The target was a bacterial helix-turn-helix (HTH) domain-containing protein, possibly one domain of a longer chain.

Target sequence: MNVGLNKTEKKVIELLIENPSYNSQDLAEKIGVTKRTIERTFKTLQEKKRIERIGSKRDGNWIVTK

The starting design was an 82-residue minibinder: QSPAEIRRAARNGYRNVLRALRRVARGGGRSERDRTLLRAARLHYEAHLKRRAEWRALPAADRRELRRLEREIERLFRRAEQ

Structure prediction before any mutation:
Amino acid sequence: MNVGLNKTEKKVIELLIENPSYNSQDLAEKIGVTKRTIERTFKTLQEKKRIERIGSKRDGNWIVTK
Amino acid sequence: QSPAEIRRAARNGYRNVLRALRRVARGGGRSERDRTLLRAARLHYEAHLKRRAEWRALPAADRRELRRLEREIERLFRRAEQ
Repeated sequence: MNVGLNKTEKKVIELLIENPSYNSQDLAEKIGVTKRTIERTFKTLQEKKRIERIGSKRDGNWIVTK
Repeated sequence: QSPAEIRRAARNGYRNVLRALRRVARGGGRSERDRTLLRAARLHYEAHLKRRAEWRALPAADRRELRRLEREIERLFRRAEQ
């Protein structure tokens, strides 16, 4: 069952597909939210199994899984 | 978007696809996680293929590098999807 994503979550997914090396600061600037908001969004998307870490680094190594 | 941004996005996108495909290869390709990663790799690759027109702004050397990465990606997909 698909669960809708909010506007910030959708933008994060779009941008990570465009450039998976965007860090939290890059995304905050592009979307117009705080870095802390992006970091919370990462956690939420990860909990929803929509993104996954693919490398061992904290930022810039996400893959969108759906 | 500047040529430098276009190059970084494309290269980083393709390297991420390669990282995913190499992980699927190491895992044997049978687990549900490997199948999810394979689908994700395909999703990302297809999204970047749609953006190839942006490469017109790039020097020939950069375009050659990206095409080389594409050939490697295609090779790994053939192995994973066979």

The site ran from the end of a target helix (I17, E18) through a loop (N19 to S21) and across neighbouring strands (E52 to I54, N61 to V64) to the C-terminal tail. The binder's first helix met the loop and strands, while its second reached from the strands and tail to the target helix. The structures here were modeled, not measured, so every effect on binding should be read as a prediction. Each design mutated the incumbent, the best binder so far.

## Design 1: A20V

A20V enlarged a first-helix alanine that grazed target I54 and I63. The design came out far behind in the prediction. Valine only brushed target I63, while binder N12 stopped resting on target S21 and binder N16 lost its hydrogen bond to the target W62 backbone. In this setting, the branched side chain probably disturbed the helix's polar contacts.

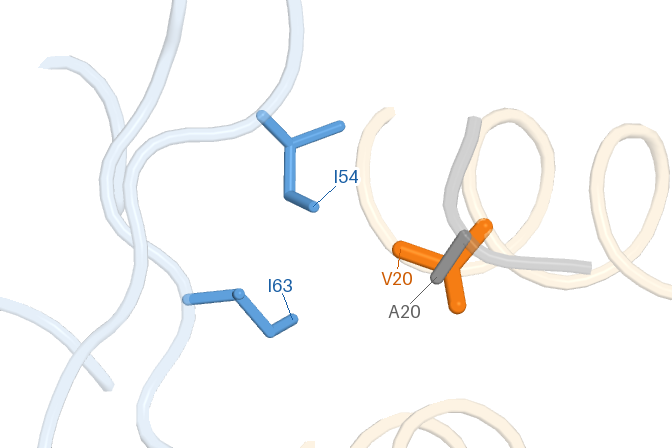
A20V beside target I54 and I63, with the old side chain gray, the new one orange and target residues blue. Here and below, any dashes link polar atoms that lie close in one sampled model; the text counts only contacts that most of the models share.

## Design 2: R19K

Binder R19, on the first helix, lay against target I54, and R19K kept its positive charge. Predicted affinity hardly moved. Lysine retained that contact and hydrogen-bonded to the target D59 backbone, so one long basic side chain apparently served as well as another.

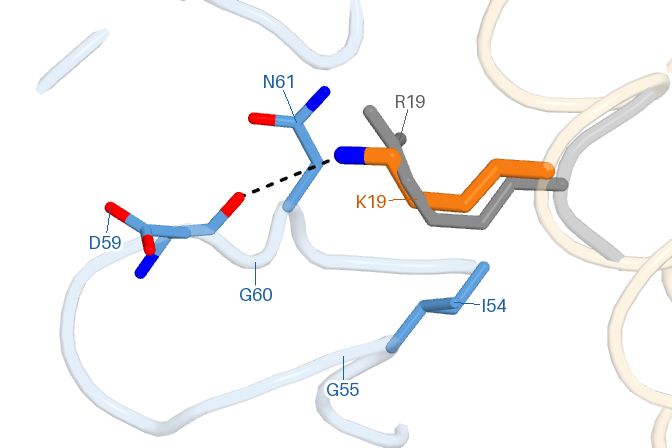
R19K with target I54, G55, D59, G60 and N61.

## Design 3: H48F

H48F replaced a second-helix histidine that leaned on target E18 and hydrogen-bonded to the backbone of target I17 and E18. This was expected to be a much weaker binder, and no reliable binding arrangement emerged. Phenylalanine may have put a bulky, nonpolar ring against a helix end whose backbone needed polar partners or water.

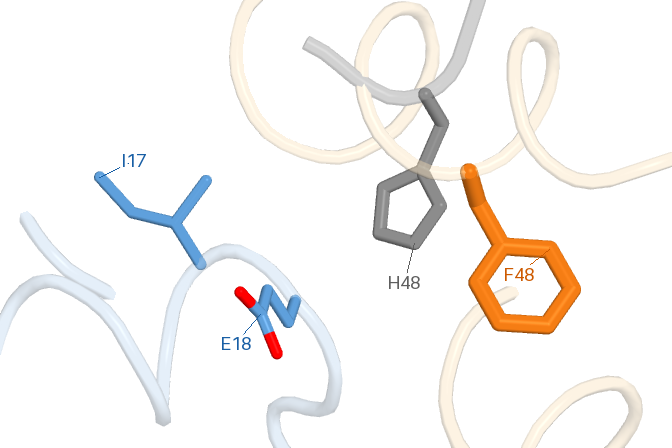
H48F with target I17 and E18.

## Design 4: A40L

Binder A40, on the second helix, sat against target I63 and T65. The mutation A40L was expected to reduce affinity sharply. The binder could not be placed with confidence, leaving no contacts to inspect, but leucine was plausibly too large for the gap.

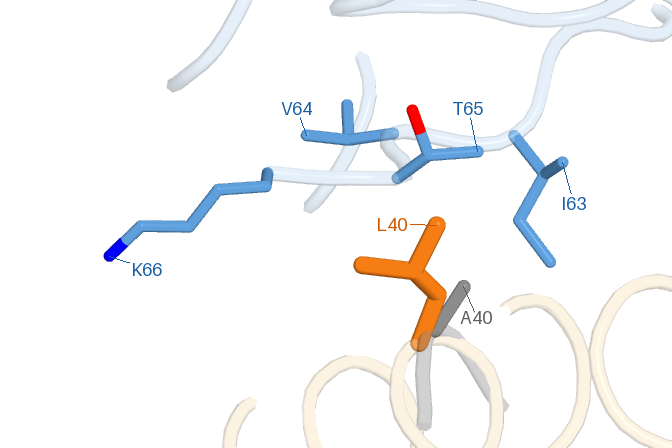
A40L laid onto the earlier design's pose, with target I63, V64, T65 and K66.

## Design 5: A40G

A40G removed the same alanine's methyl group from its place against target I63 and T65. The design came out ahead in the prediction and became the incumbent. Glycine only skimmed target I63, V64 and T65, but binder R39 gained a hydrogen bond to the target T65 backbone. Glycine usually costs helix stability; here a closer approach may have repaid that cost.

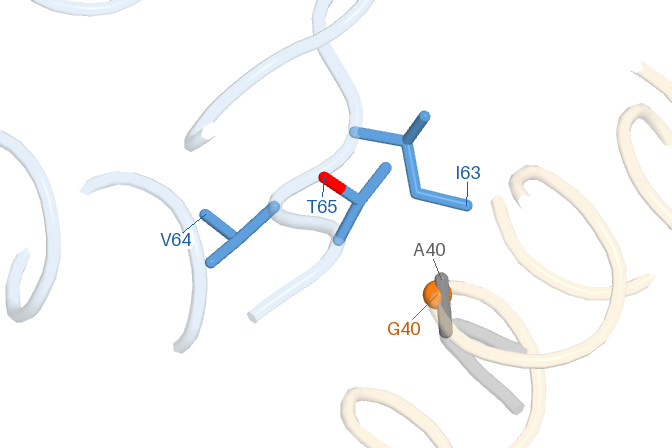
A40G with target I63, V64 and T65.

## Design 6: A20V

With A40G carried forward, A20V again replaced the alanine lightly touching target I54 and I63. It was expected to be a far weaker binder. Valine now pressed on both isoleucines and binder L37 met target E52, but binder N12 lost its hold on target N19 and S21. Local packing seemed to come at the expense of hydrogen bonds two turns away.

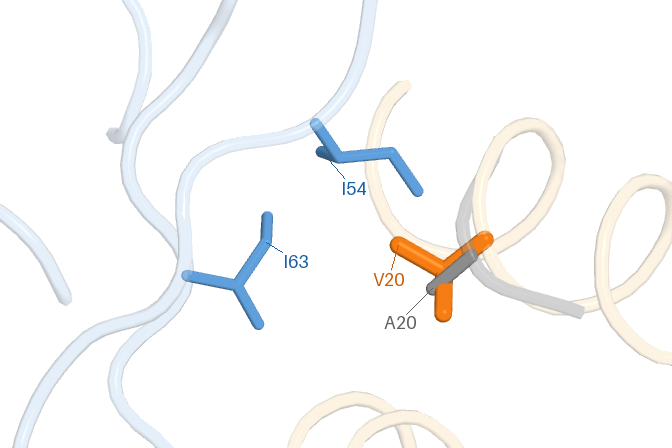
A20V beside target I54 and I63.

## Design 7: R33H

Binder R33, on the second helix, formed a salt bridge with target E52 and a hydrogen bond to the target R53 backbone. R33H came out level in the prediction and was not kept. Histidine hydrogen-bonded to target E52, suggesting that the salt bridge was dispensable.

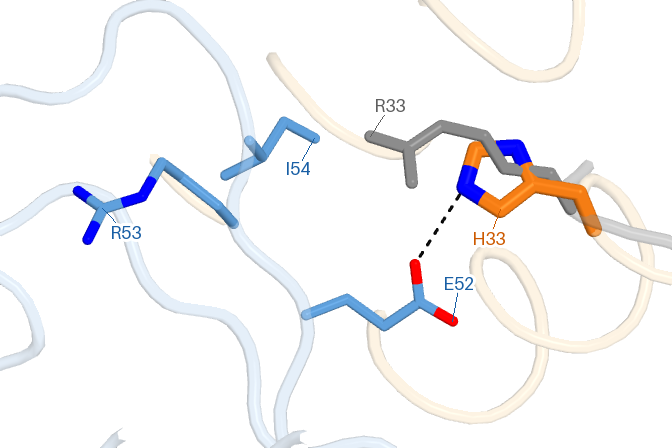
R33H with target E52, R53 and I54.

## Design 8: G13Y

G13Y put a tyrosine on the first helix, where glycine had just reached target P20. The mutation was expected to reduce affinity greatly. The ring lay on the proline, and binder R19, L37 and R51 gained contacts. However, binder N12 and R33 lost hydrogen bonds to target N19 and R53, respectively, and binder H44 left target I17. The ring probably acted as a wedge, shifting both helices.

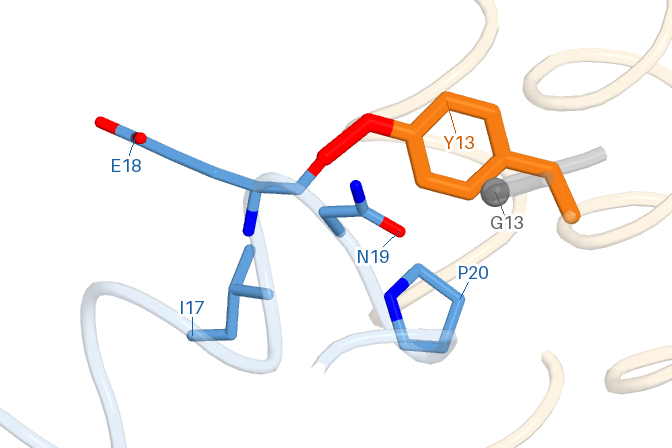
G13Y with target I17, E18, N19 and P20.

## Design 9: H44Q

H44Q changed a second-helix histidine that nestled among target I17, I63 and V64 and hydrogen-bonded to the V64 backbone. Expected affinity was about the same, so the incumbent stayed. Glutamine lay against target I17 and P20 and bonded to the I17 backbone, while binder H48 stopped leaning on target E18. One combination of packing and backbone bonding seemingly replaced another.

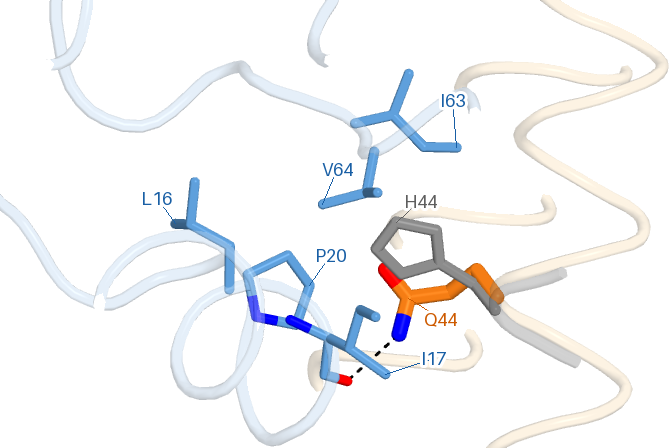
H44Q with target L16, I17, P20, I63 and V64.

## Design 10: N16L

Binder N16, on the first helix, rested on target P20 and hydrogen-bonded to the target W62 backbone. N16L, which substituted a nonpolar side chain of similar size, was expected to enhance affinity and joined A40G in the incumbent. Leucine gave up the hydrogen bond but packed against target P20, N61 and I63. Covering this largely hydrophobic patch was probably worth more than a polar bond that had to compete with water.

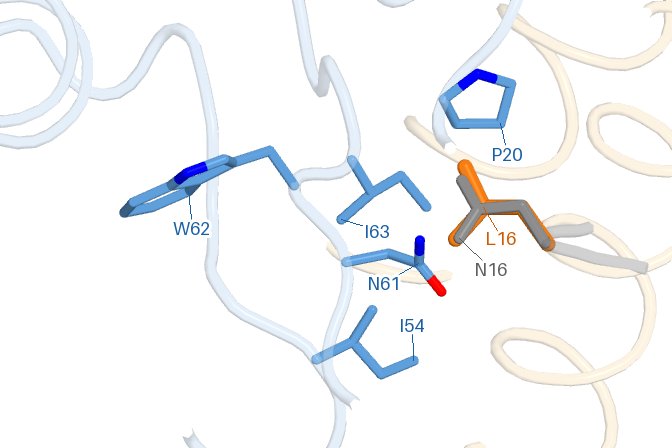
N16L with target P20, I54, N61, W62 and I63.

## Design 11: R19T

In the new incumbent, binder R19 lay on target I54, formed a salt bridge with target D59, and hydrogen-bonded to that residue's backbone and to target N61. R19T came out even in the prediction and was not adopted. Threonine kept only the contact with target I54, implying that the polar network contributed little overall.

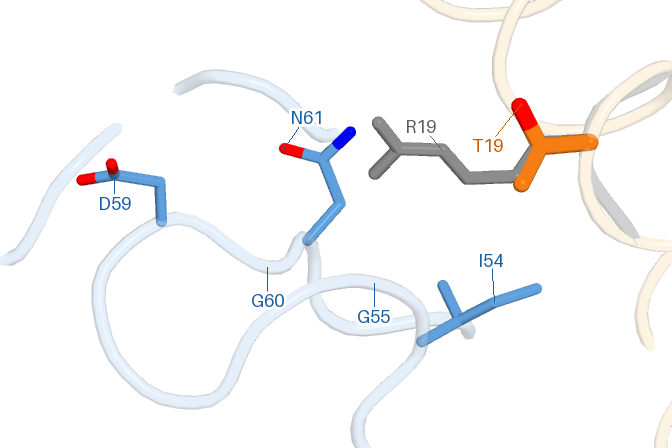
R19T with target I54, G55, D59, G60 and N61.

## Design 12: G13I

G13I introduced a branched side chain where glycine grazed target P20. The result was expected to be a weaker binder. Isoleucine settled on the proline and binder R51 bonded to the target E18 backbone, but binder H44 left target I63 and binder H48 lost its backbone bonds to target I17 and E18. Bulk here again appeared to unseat the second helix.

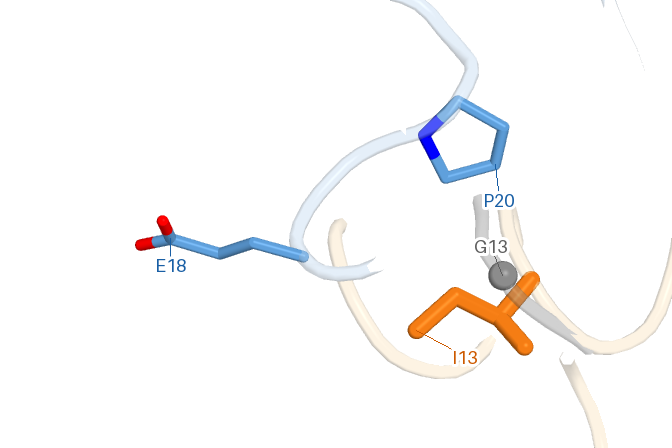
G13I with target E18 and P20.

## Design 13: R19D

R19D reversed the charge of the arginine that engaged target I54, D59 and N61. The prediction placed it alongside the incumbent, which stayed. Aspartate scarcely reached target I54, while binder R23 came to rest there and binder A9 met target N19. Those contacts may have compensated, though the charge at this position seemed unimportant.

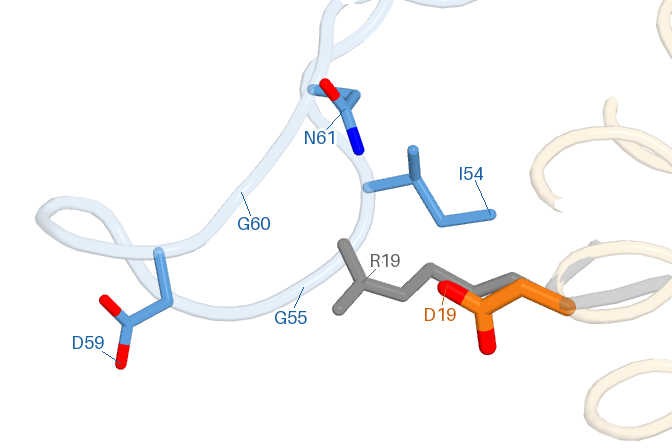
R19D with target I54, G55, D59, G60 and N61.

## Design 14: R51N

R51N shortened a second-helix arginine that by now made only glancing contact with target E18. This design came out far behind in the prediction. Asparagine found no lasting partner. Binder H48 leaned on target I17 but lost its backbone bonds to target I17 and E18, and binder N12 lost its bond to target N19. The arginine's slight contact did not explain so large an effect, although longer-range attraction to the glutamate may have mattered.

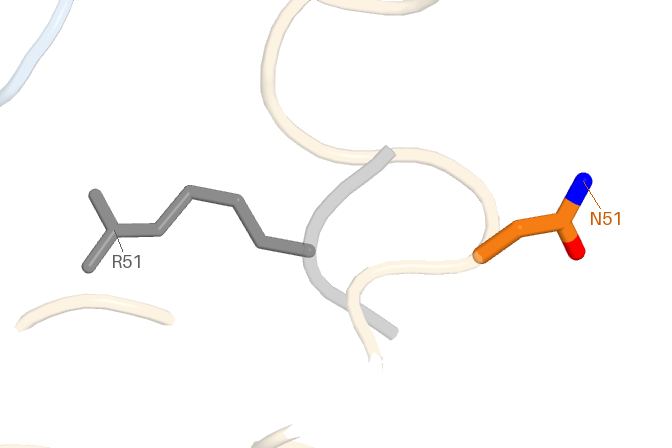
R51N, with the old binder laid onto the new pose and no target residue close enough to be drawn.

## Design 15: H48N

H48N placed a small amide where histidine touched target E18 and bonded to the backbone of target I17 and E18. It was expected to leave affinity essentially unchanged and was not retained. Asparagine made no persistent contact, but binder R51 took over the backbone bonds and binder A9 met target N19. Unlike phenylalanine, a small polar residue perhaps left room for another donor to satisfy the helix end.

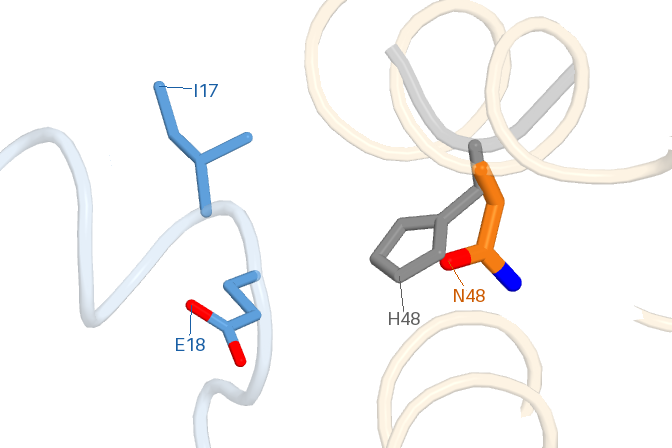
H48N with target I17 and E18.

## Design 16: A20V

A20V was now made alongside both A40G and N16L, with the alanine still brushing target I54 and I63. It came out level in the prediction, leaving the incumbent in place. Valine rested on target I54, and no contacts were lost elsewhere. Only N16L separated this from design 6, so the leucine probably anchored the helix in a more forgiving way than asparagine had.

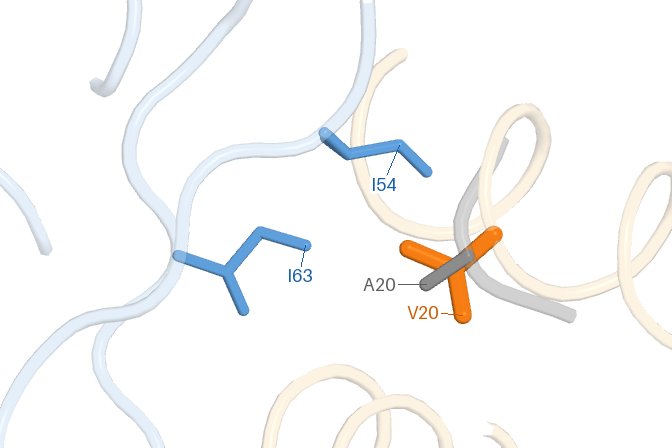
A20V with target I54 and I63.

## Design 17: R33F

R33F exchanged the arginine bonded to target E52 and the target R53 backbone for an aromatic residue. The design was expected to bind about as well as the incumbent and did not replace it. Phenylalanine simply lay against target E52, further suggesting that this position needed neither charge nor hydrogen bonding.

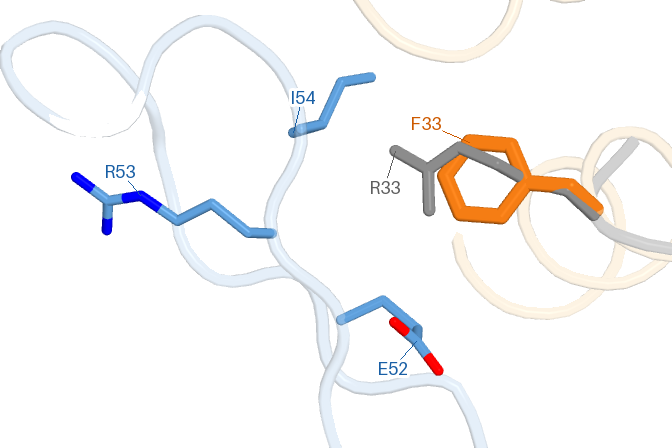
R33F with target E52, R53 and I54.

## Design 18: G13W

G13W put the largest side chain in place of the glycine skimming target P20. A steep reduction in affinity was expected. Tryptophan contacted the proline, but binder H48 lost its hold on target I17 and E18. As with tyrosine and isoleucine, the likely problem was too little room for a side chain without disturbing contacts elsewhere.

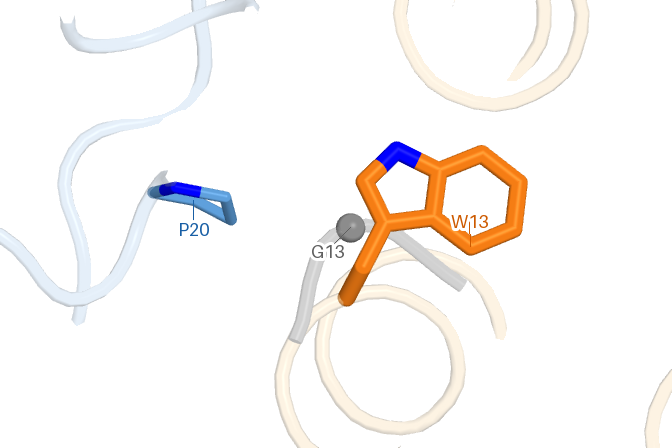
G13W with target P20.

## Design 19: A20I

A20I added hydrophobic bulk where alanine lightly met target I54 and I63. The design came out neither ahead nor behind in the prediction and was not kept. Isoleucine sat on target I63, binder R23 replaced binder R19 against target I54, and binder A9 met target N19. Meanwhile binder R39 lost its bond to target T65, and binder H44 left target I63. The gains and losses apparently balanced.

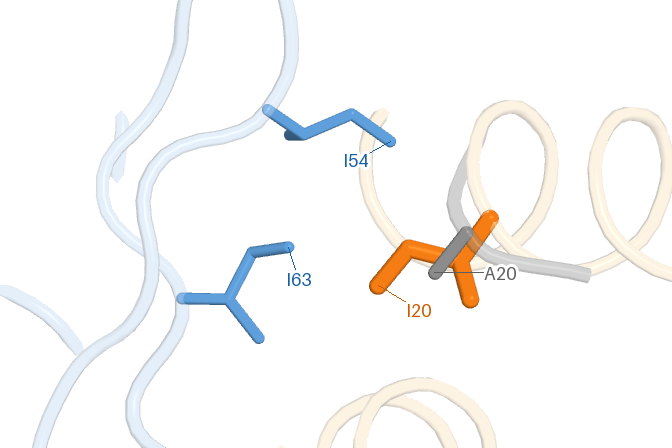
A20I with target I54 and I63.

## What the predictions favored

The best design was design 10, carrying A40G and N16L. It was expected to be a much stronger binder than the start, and its interface was modeled with confidence.

Final sequence: QSPAEIRRAARNGYRLVLRALRRVARGGGRSERDRTLLRGARLHYEAHLKRRAEWRALPAADRRELRRLEREIERLFRRAEQ

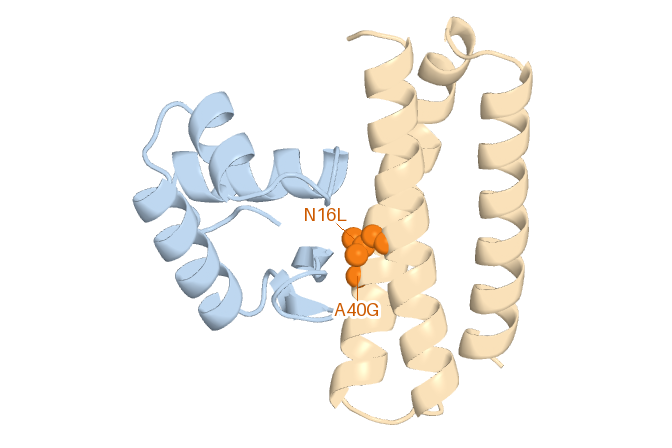
The whole final complex, with the target pale blue, the binder pale orange and the mutations N16L and A40G shown as orange spheres.

The predictions favored a close fit around the target's hydrophobic surface, edged by polar contacts. On the first helix, that meant leucine at binder position 16 covering target P20 and I63, with binder N12 hydrogen-bonding to target N19 and S21. Binder N12 was never mutated, but several large setbacks involved losing its contacts.

On the second helix, glycine was preferred at binder position 40, opposite target I63 to T65. Nearby, binder T36, L37 and L43 supplied packing and binder R39 a backbone hydrogen bond, though none was tested directly. Binder position 44 accepted histidine or glutamine, each able to pack and bond to backbone. Near target I17 and E18, the predictions favored histidine or asparagine at binder position 48, together with arginine at 51.

Binder positions 19 and 33 tolerated varied chemistry despite their salt bridges, and position 20 accepted larger hydrophobic residues, without benefit, once N16L was present. The changes to avoid in the binder, according to the predictions, were bulk at 13 or 40, phenylalanine at 48, shortening R51 to asparagine, and valine at 20 while position 16 remained asparagine.